# Mutating a minibinder against a Burkholderia DUF2623 protein

Target, a DUF2623 domain-containing protein from Burkholderia: MATKSQKPQSALDAGYEAGMQADVEPSDYDMSFFEPDYRLGFVVGHSTAESIRRASPMAAAVMAADLGPRYNVPLDVLLEQLELPDDLCGIVEEAYEPGDPDDDESEEDDLA

Starting minibinder, 63 residues: QSKEEEHIIFYMKLAIRAVKFSGKLKEPVEIAIKDFREFIKNNGASEEMEELLEELEELVAAQ

Computed backbone of the complex, before any changes:
């Protein structure tokens, strides 16, 4: 296999690299024009870099909880890519649920 | 203590990813390695933690 790759960089890898190197987070609007895998990679990469800069595994979960919903990154793939410990997964999961529907009128027949 | 171990294992795995994808995070990762070593010295290490640290150090040295 040649090390000089002929294969274009995947959107996921491109997002990872961009997220790890980014000093500023793109606006939600700007990210909406990127492919889903790019947005996933960006969130994971940026969360990883933040954790390393802060020396805090918690910081990865907090960053992912902020950016994941804002960049429309599916929860299940985000958690799969980050491999968060179970107690930290809850931080991200809670961000994907609306706060509290004070007297909510939720649809009982939710979708699968 | 086992929760702290789970968190530091996760953190070590993140550091490995960071080094593979971004040379600009190399210096923070080297600081993280120092912290990993101190944790191990003070608390002991699982086999998994020792393997992860060795891999991380090899990746950093290859950079």
């Amino acid at each position: 296999m040649a090390t000089k790759s002929q294969k274009p960089q995947s959107a996921l890898d491109a997002g990872y690299e961009a997220g790890m190197q980014a000093d500023v987070e793109p606006s939600d609007y700007d990210m909406s024009f990127f492919e889903p895998d790019y947005r996933l990679g960006f969130v994971v990469g940026h969360s990883t870099a933040e954790s390393i800069r802060r020396a805090s595994p918690m910081a990865a979960a907090v960053m992912a909880a902020d950016l994941g919903p804002r960049y429309n990154v599916p929860l299940d793939v985000l958690l799969e890519q980050l491999e968060l410990p179970d107690d930290l997964c809850g931080i991200v999961e809670e961000a994907y649920e609306p706060g509290d529907p004070d007297d909510d009128e939720s649809e009982e027949d939710d979708l699968a | 203590q086992s929760k702290e171990e789970e968190h530091i294992i996760f953190y070590m795995k993140l550091a490995i990813r960071a080094v593979k994808f971004s040379g600009k995070l190399k210096e923070p990762v080297e600081i993280a390695i120092k912290d990993f070593r101190e944790f191990i010295k003070n608390n002991g290490a699982s086999e998994e933690m020792e393997e992860l640290l060795e891999e991380l150090e090899e990746l950093v040295a290859a950079q």

The site was largely helical. Along the binder's first helix, His7 and Phe10 lay against a patch around target Pro57, Leu84 and Pro85, Tyr11 and Leu14 met target Ile52 and Thr48 respectively, and Phe21 reached target Tyr16 and Met20. Acidic Glu83 and Asp87 bordered this target surface.

Nothing was measured: every structure and outcome here was computed. Each round was compared with the template, the best design up to that point.

## Round 1: Ser22Arg

With Ser22Arg, the binder was predicted to hold the target about as tightly as the template did. Ser22, in the loop after the first helix, only grazed target Met20 and Gln21. Arginine found no lasting partner, so the template was kept.

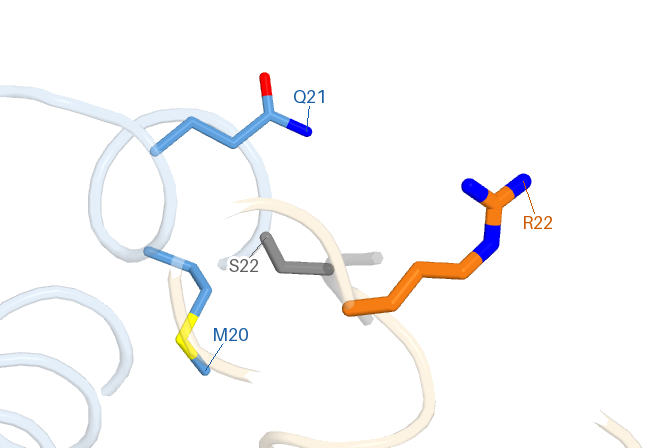
Ser22Arg near target Met20 and Gln21, with the old side chain gray, the new one orange and target residues blue. These views use one predicted model apiece and draw its polar contacts as dashes; the text goes by what most predictions agree on, which may be fewer bonds.

## Round 2: Leu14Val/Ala15Gly/Arg17Ser

Predicted binding stayed put with Leu14Val/Ala15Gly/Arg17Ser. In the first helix, Val14 kept leucine's contact with target Thr48 and added Ile52, which position 15 still just brushed. Arg17 had formed a salt bridge with target Glu83 and a hydrogen bond to the Gln81 backbone; serine instead hydrogen-bonded to target Tyr16. The binder's Phe21 backbone also bonded to target Gln21. Gains may have offset losses, and the template stood.

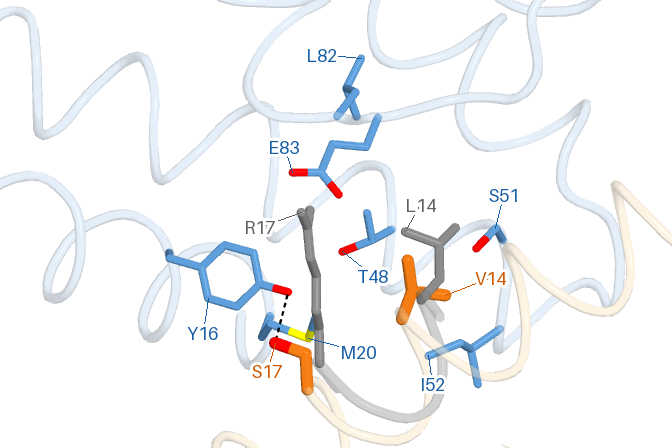
Arg17Ser and Leu14Val among target residues including Tyr16, Thr48, Ile52 and Glu83.

## Round 3: Leu14Phe

With Leu14Phe, the computed affinity fell. Leucine had rested on target Thr48, whereas the variant could not be placed reliably. A rigid ring may be harder to accommodate there, but no contacts were available to confirm that. It was dropped.

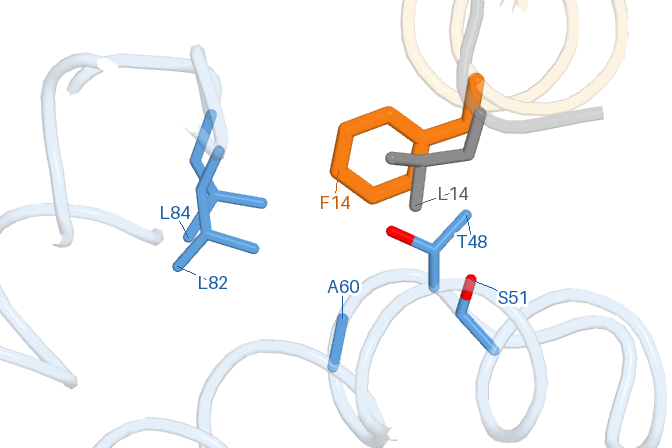
Leu14Phe with target Thr48, Ser51, Ala60, Leu82 and Leu84.

## Round 4: His7Ala/Tyr11Val/Ala15Glu

What His7Ala/Tyr11Val/Ala15Glu did to predicted binding was reduce it sharply, leaving no trustworthy pose. His7 had packed on target Pro57, Pro85 and Leu88 and hydrogen-bonded to Asp87, while Tyr11 covered target Ile52, Ala55 and Pro57. Shrinking both rings, or placing a charge near target Ile52, could have been responsible. The template stayed.

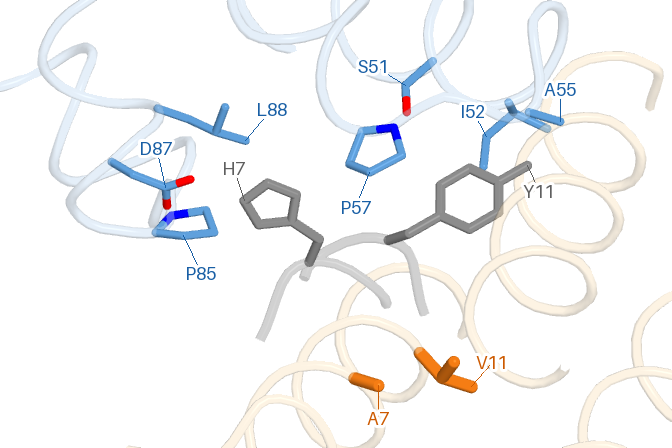
His7Ala and Tyr11Val, laid onto the earlier design's pose, near target Ile52, Pro57, Pro85 and Asp87.

## Round 5: Leu25Phe

Leu25Phe came out ahead of the template in the prediction. This loop leucine had packed on target Met20 and Ala49; phenylalanine kept both and reached Ile52, probably covering more of that hydrophobic patch. Binder Pro28 also settled on target Ile52, and binder Phe10 gained target Leu88. The variant became the template.

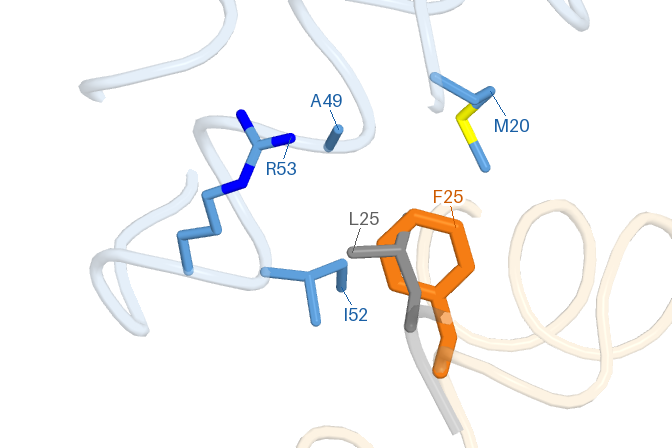
Leu25Phe against target Met20, Ala49, Ile52 and Arg53.

## Round 6: Ser22Arg

On this template, Ser22Arg was predicted to bind more loosely. Neither serine nor arginine held a steady contact with the target, so the contacts did not explain the decline. The mutation, neutral on the earlier template, was discarded.

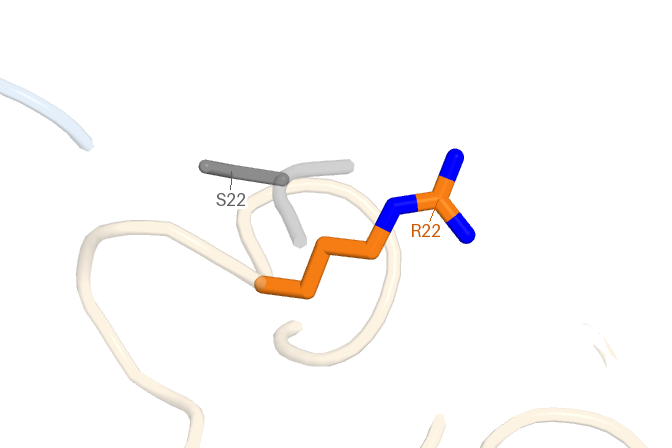
Ser22Arg, with the old binder laid onto the new pose and no target residue close enough to draw.

## Round 7: Lys3Arg

Under Lys3Arg, modelled binding held steady. Near the start of the first helix, lysine had hardly touched target Asp87, while arginine packed against it and formed a salt bridge. Exposed charge pairs compete with water and often contribute little, which may have applied here. Lys3 was retained.

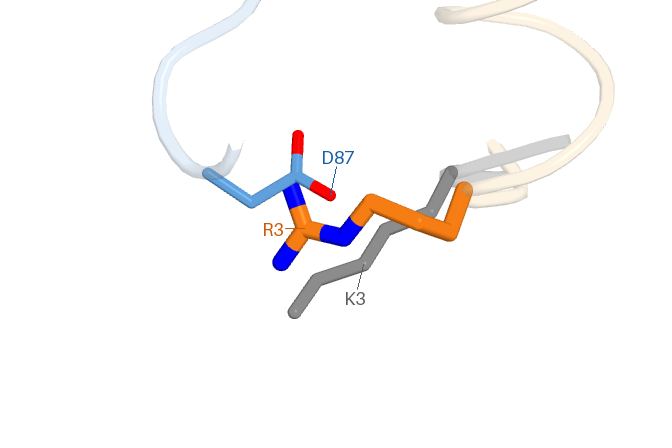
Lys3Arg beside target Asp87.

## Round 8: Phe10Met/Leu14Met/Phe21Tyr

With Phe10Met/Leu14Met/Phe21Tyr, predicted affinity fell steeply. Met10 kept target Pro57, Glu83, Leu84 and Pro85 but lost Ala60 and Leu88. Met14 added target Ala60 to Thr48, Tyr21 shifted from target Glu17 to Tyr16 and Met20, and binder Tyr11 bonded to the target's Ile52 backbone. Exchanging the flat Phe10 ring for a flexible chain was a plausible cost, though not isolated. Nothing was carried forward.

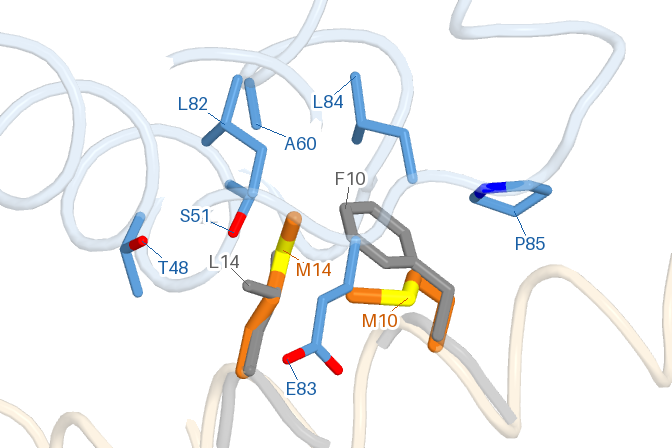
Phe10Met and Leu14Met near target Thr48, Ala60, Leu84 and Pro85.

## Round 9: Glu6Asp/Tyr11Phe/Ala18Arg

The Glu6Asp/Tyr11Phe/Ala18Arg variant greatly reduced predicted binding and had no dependable pose. In the first helix, aspartate preserved the negative charge that Glu6 had held near target Asp87, and phenylalanine preserved the ring at position 11. Ala18 had sat just within reach of target Met20, Thr48 and Ile52, so a long, charged arginine may have crowded that spot. The template stood.

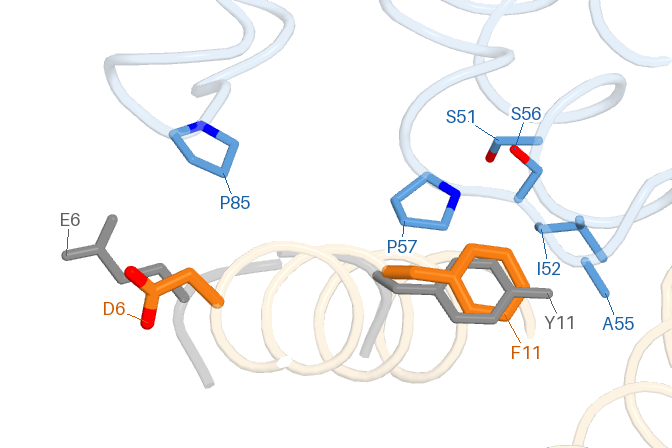
Tyr11Phe and Glu6Asp with target residues including Ile52, Ala55, Pro57 and Pro85.

## Round 10: Lys3Glu/Phe10Trp/Val29Gly

Lys3Glu/Phe10Trp/Val29Gly finished far behind the template in predicted binding and was rejected. Without a reliable pose, each mutation remained a suspect. Glu3 could repel target Asp87, tryptophan could overfill Phe10's place by target Pro57 and Leu84, and glycine could loosen the second helix, where Val29 had skimmed target Ile52.

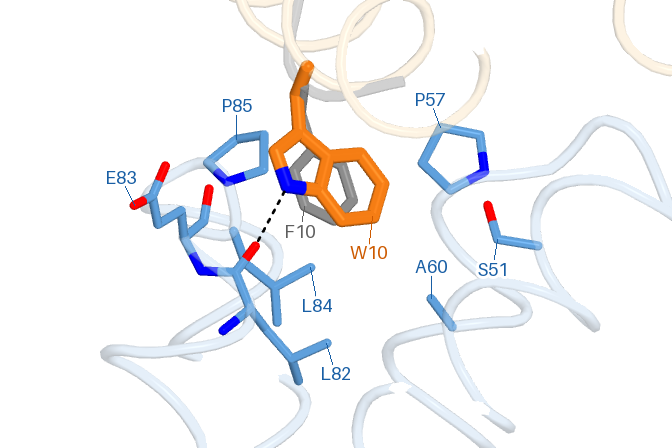
Phe10Trp among target residues including Pro57, Ala60, Leu84 and Pro85.

## Round 11: Tyr11Thr

The Tyr11Thr binder was expected to grip the target much more loosely. Tyrosine had spanned target Ser51, Ile52, Ala55 and Pro57, but threonine scarcely reached Pro57. Binder Phe10 also lost target Leu88, and binder Phe25 lost target Ile52. This single mutation suggested that a large side chain here helped seat the whole interface, and Tyr11 stayed.

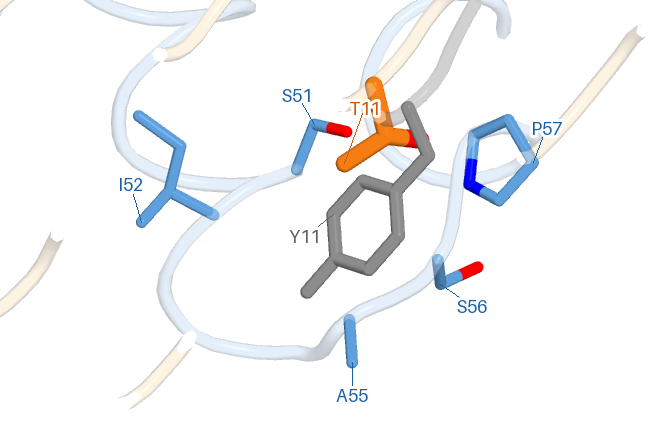
Tyr11Thr facing target Ser51, Ile52, Ala55, Ser56 and Pro57.

## Round 12: Leu14Phe/Ala15Val/Ala18Gly

Predicted binding went down sharply with Leu14Phe/Ala15Val/Ala18Gly, and the pose was uncertain. The original residues had faced target Thr48, Ile52 and Met20. Leu14Phe had already fared poorly alone, and valine and glycine both suit a helix less well than alanine, perhaps adding to the cost. The template was unchanged.

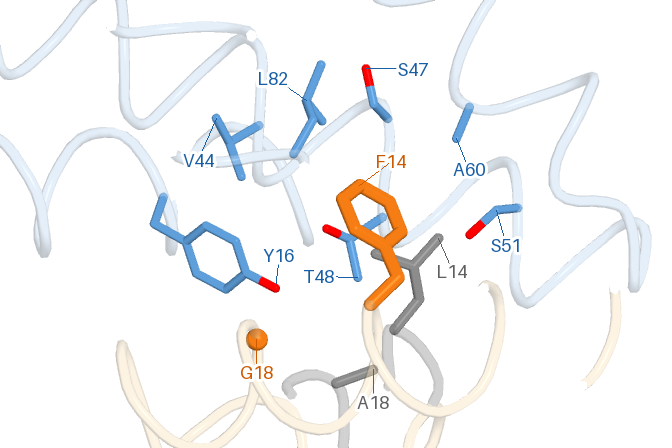
Leu14Phe and Ala18Gly near target Tyr16, Val44, Thr48 and Leu82.

## Round 13: Phe10Val/Tyr11Lys/Phe21Ile

With Phe10Val/Tyr11Lys/Phe21Ile, computed affinity dropped a long way, and no convincing pose emerged. The variant removed both rings flanking target Pro57, as well as the one on target Glu17. Short valine and charged lysine were probably poor covers for the nonpolar surface around that proline. It was set aside.

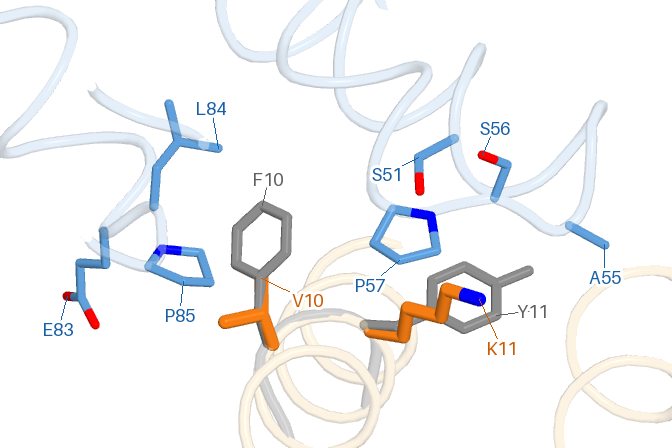
Phe10Val and Tyr11Lys, laid onto the earlier design's pose, near target Ala55, Pro57, Leu84 and Pro85.

## Round 14: Phe21Ala/Ser22Met/Gly23Pro

The modelled effect of Phe21Ala/Ser22Met/Gly23Pro was to reduce binding. Ala21 gave up target Glu17 and only brushed Tyr16, although the previously idle position 22 now packed on target Glu17 and Met20. Pro23, like glycine, made no steady contact, and binder Phe10 lost target Leu88. Proline may have strained the loop, but the cause was unresolved and the template remained.

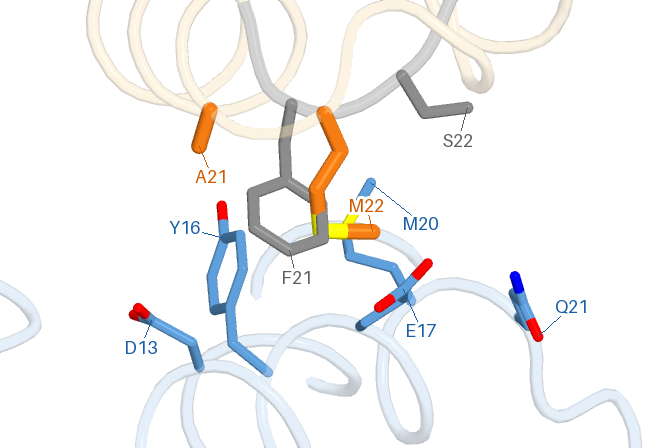
Phe21Ala and Ser22Met near target Tyr16, Glu17, Met20 and Gln21.

## Round 15: Leu14Tyr/Phe21Glu/Phe25Tyr

Leu14Tyr/Phe21Glu/Phe25Tyr was predicted to land well behind the template. Both tyrosines kept the old packing and added hydrogen bonds, Tyr14 to the target's Leu82 backbone and Tyr25 to target Arg53 and the Met20 backbone. However, Glu21 put a negative charge beside target Glu17, and binder Phe10 lost target Leu88. Repulsion, or the cost of burying hydroxyls, may have outweighed the new bonds. None was adopted.

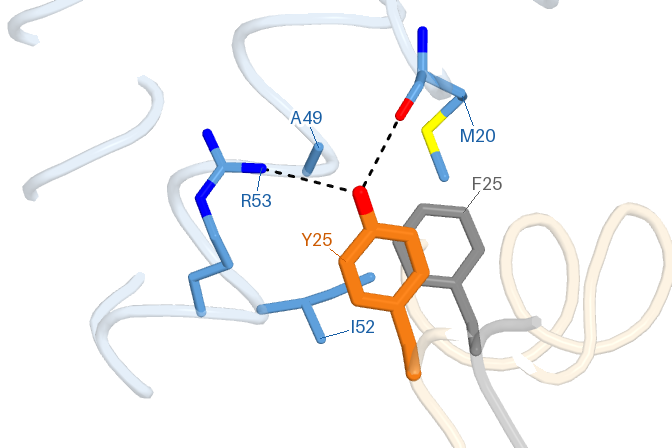
Phe25Tyr against target Met20, Ala49, Ile52 and Arg53.

## Round 16: Phe10Tyr/Tyr11Gln/Phe21Met

Phe10Tyr/Tyr11Gln/Phe21Met gave a looser predicted hold on the target. Tyr10 bonded to the target's Leu82 backbone but lost Ala60 and Leu88. Gln11 hydrogen-bonded to target Ser51 and kept Pro57, but left Ile52 and Ala55. Met21 spread from target Glu17 onto Tyr16 and Met20. Polar bonds seemed a poor trade for hydrophobic packing, and the template held.

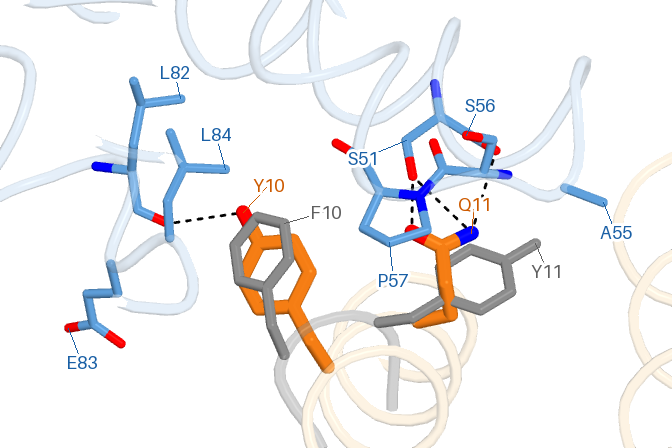
Phe10Tyr and Tyr11Gln near target Ser51, Ala55, Pro57 and Leu82.

## Round 17: Phe10Ile/Leu14Phe/Ala15Met

Expected binding went down with Phe10Ile/Leu14Phe/Ala15Met. Ile10 lost target Pro57, Ala60 and Leu88, while Phe14 extended from target Thr48 to Ala60, Leu82 and Leu84. Met15 packed on target Ile52, and binder Tyr11 lost target Ser51. A ring could therefore fit at position 14, perhaps using room that Phe10 had vacated, but the combination was not kept.

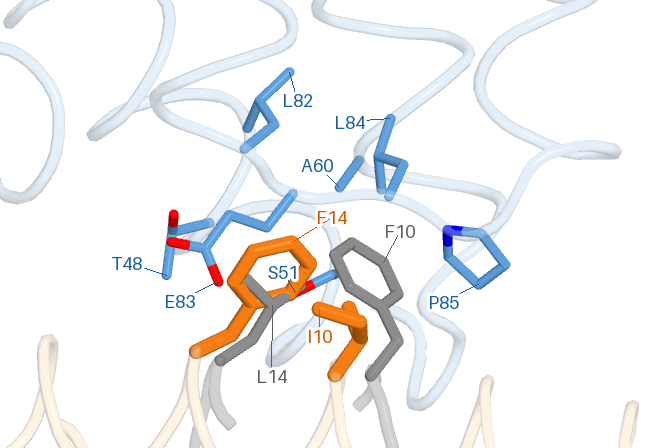
Phe10Ile and Leu14Phe near target Thr48, Ala60, Leu82 and Leu84.

## Round 18: Tyr11Phe/Phe21Val/Pro28Tyr

With Tyr11Phe/Phe21Val/Pro28Tyr, predicted affinity rose greatly. Phe11 let go of target Ser51 but kept Ile52, Ala55 and Pro57, so the hydroxyl appeared dispensable. Val21 added target Tyr16 to Glu17, and Tyr28, in the second helix, added target Arg53 to Ile52. Binder Arg17 hydrogen-bonded to target Gln81, and binder Ala18 packed on target Met20 and bonded through its backbone to Tyr16, though binder Phe10 lost target Leu88.

Broader cover around target Ile52 and a closer approach to Tyr16 may both have helped, but no mutation could be credited alone. Tyr11Phe had also featured in round 9, with different companions and the opposite result. This variant became the template.

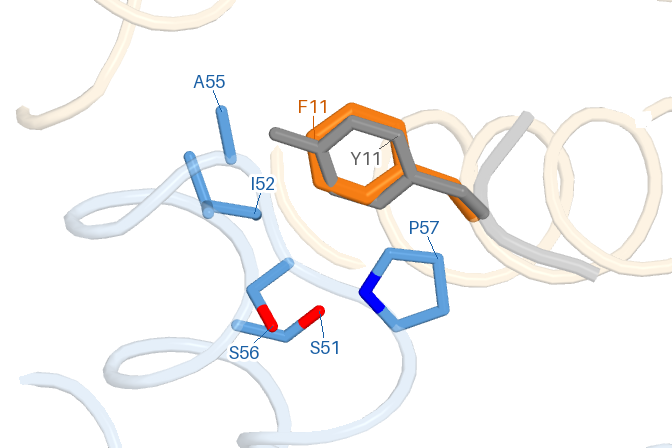
Tyr11Phe facing target Ser51, Ile52, Ala55, Ser56 and Pro57.

## The final design

The best design carried Tyr11Phe/Phe21Val/Leu25Phe/Pro28Tyr. It was predicted to bind far better than the start, with a confidently modelled interface.

Final sequence: QSKEEEHIIFFMKLAIRAVKVSGKFKEYVEIAIKDFREFIKNNGASEEMEELLEELEELVAAQ

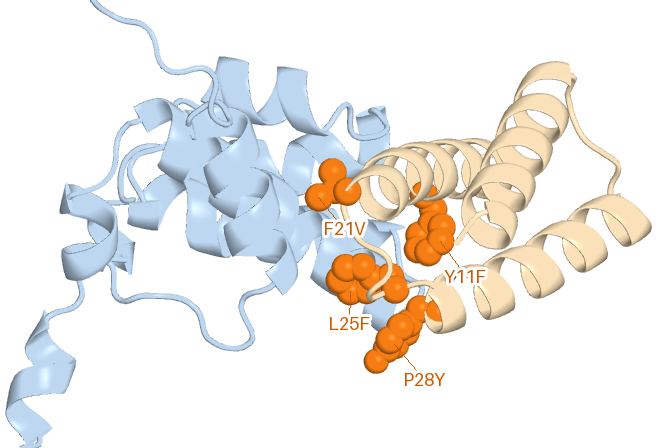
The final complex, with the target pale blue, the binder pale orange and side chains that differ from the start as orange spheres.

## What this target wants

The predictions favored aromatic cover over the target's nonpolar patches. Binder His7, Phe10 and a ring at position 11 surrounded target Pro57, with His7 also bonding to Asp87. Shrinking position 11 to threonine was costly by itself, and every replacement of His7 or Phe10 fared worse, though always alongside other mutations. Phenylalanine beat leucine at position 25, over target Met20, Ala49 and Ile52, and the best design placed Tyr28 nearby.

Between these patches, the predictions favored modest side chains: leucine or possibly valine at binder position 14 and alanine at 18. Valine served at 21. Rings at 14, arginine at 18 or 22, and glutamate near target Glu17 or in place of Lys3 never appeared in an improved design. Extra salt bridges or hydrogen bonds did not reliably improve predicted binding, so they are best sought only where the hydrophobic packing survives.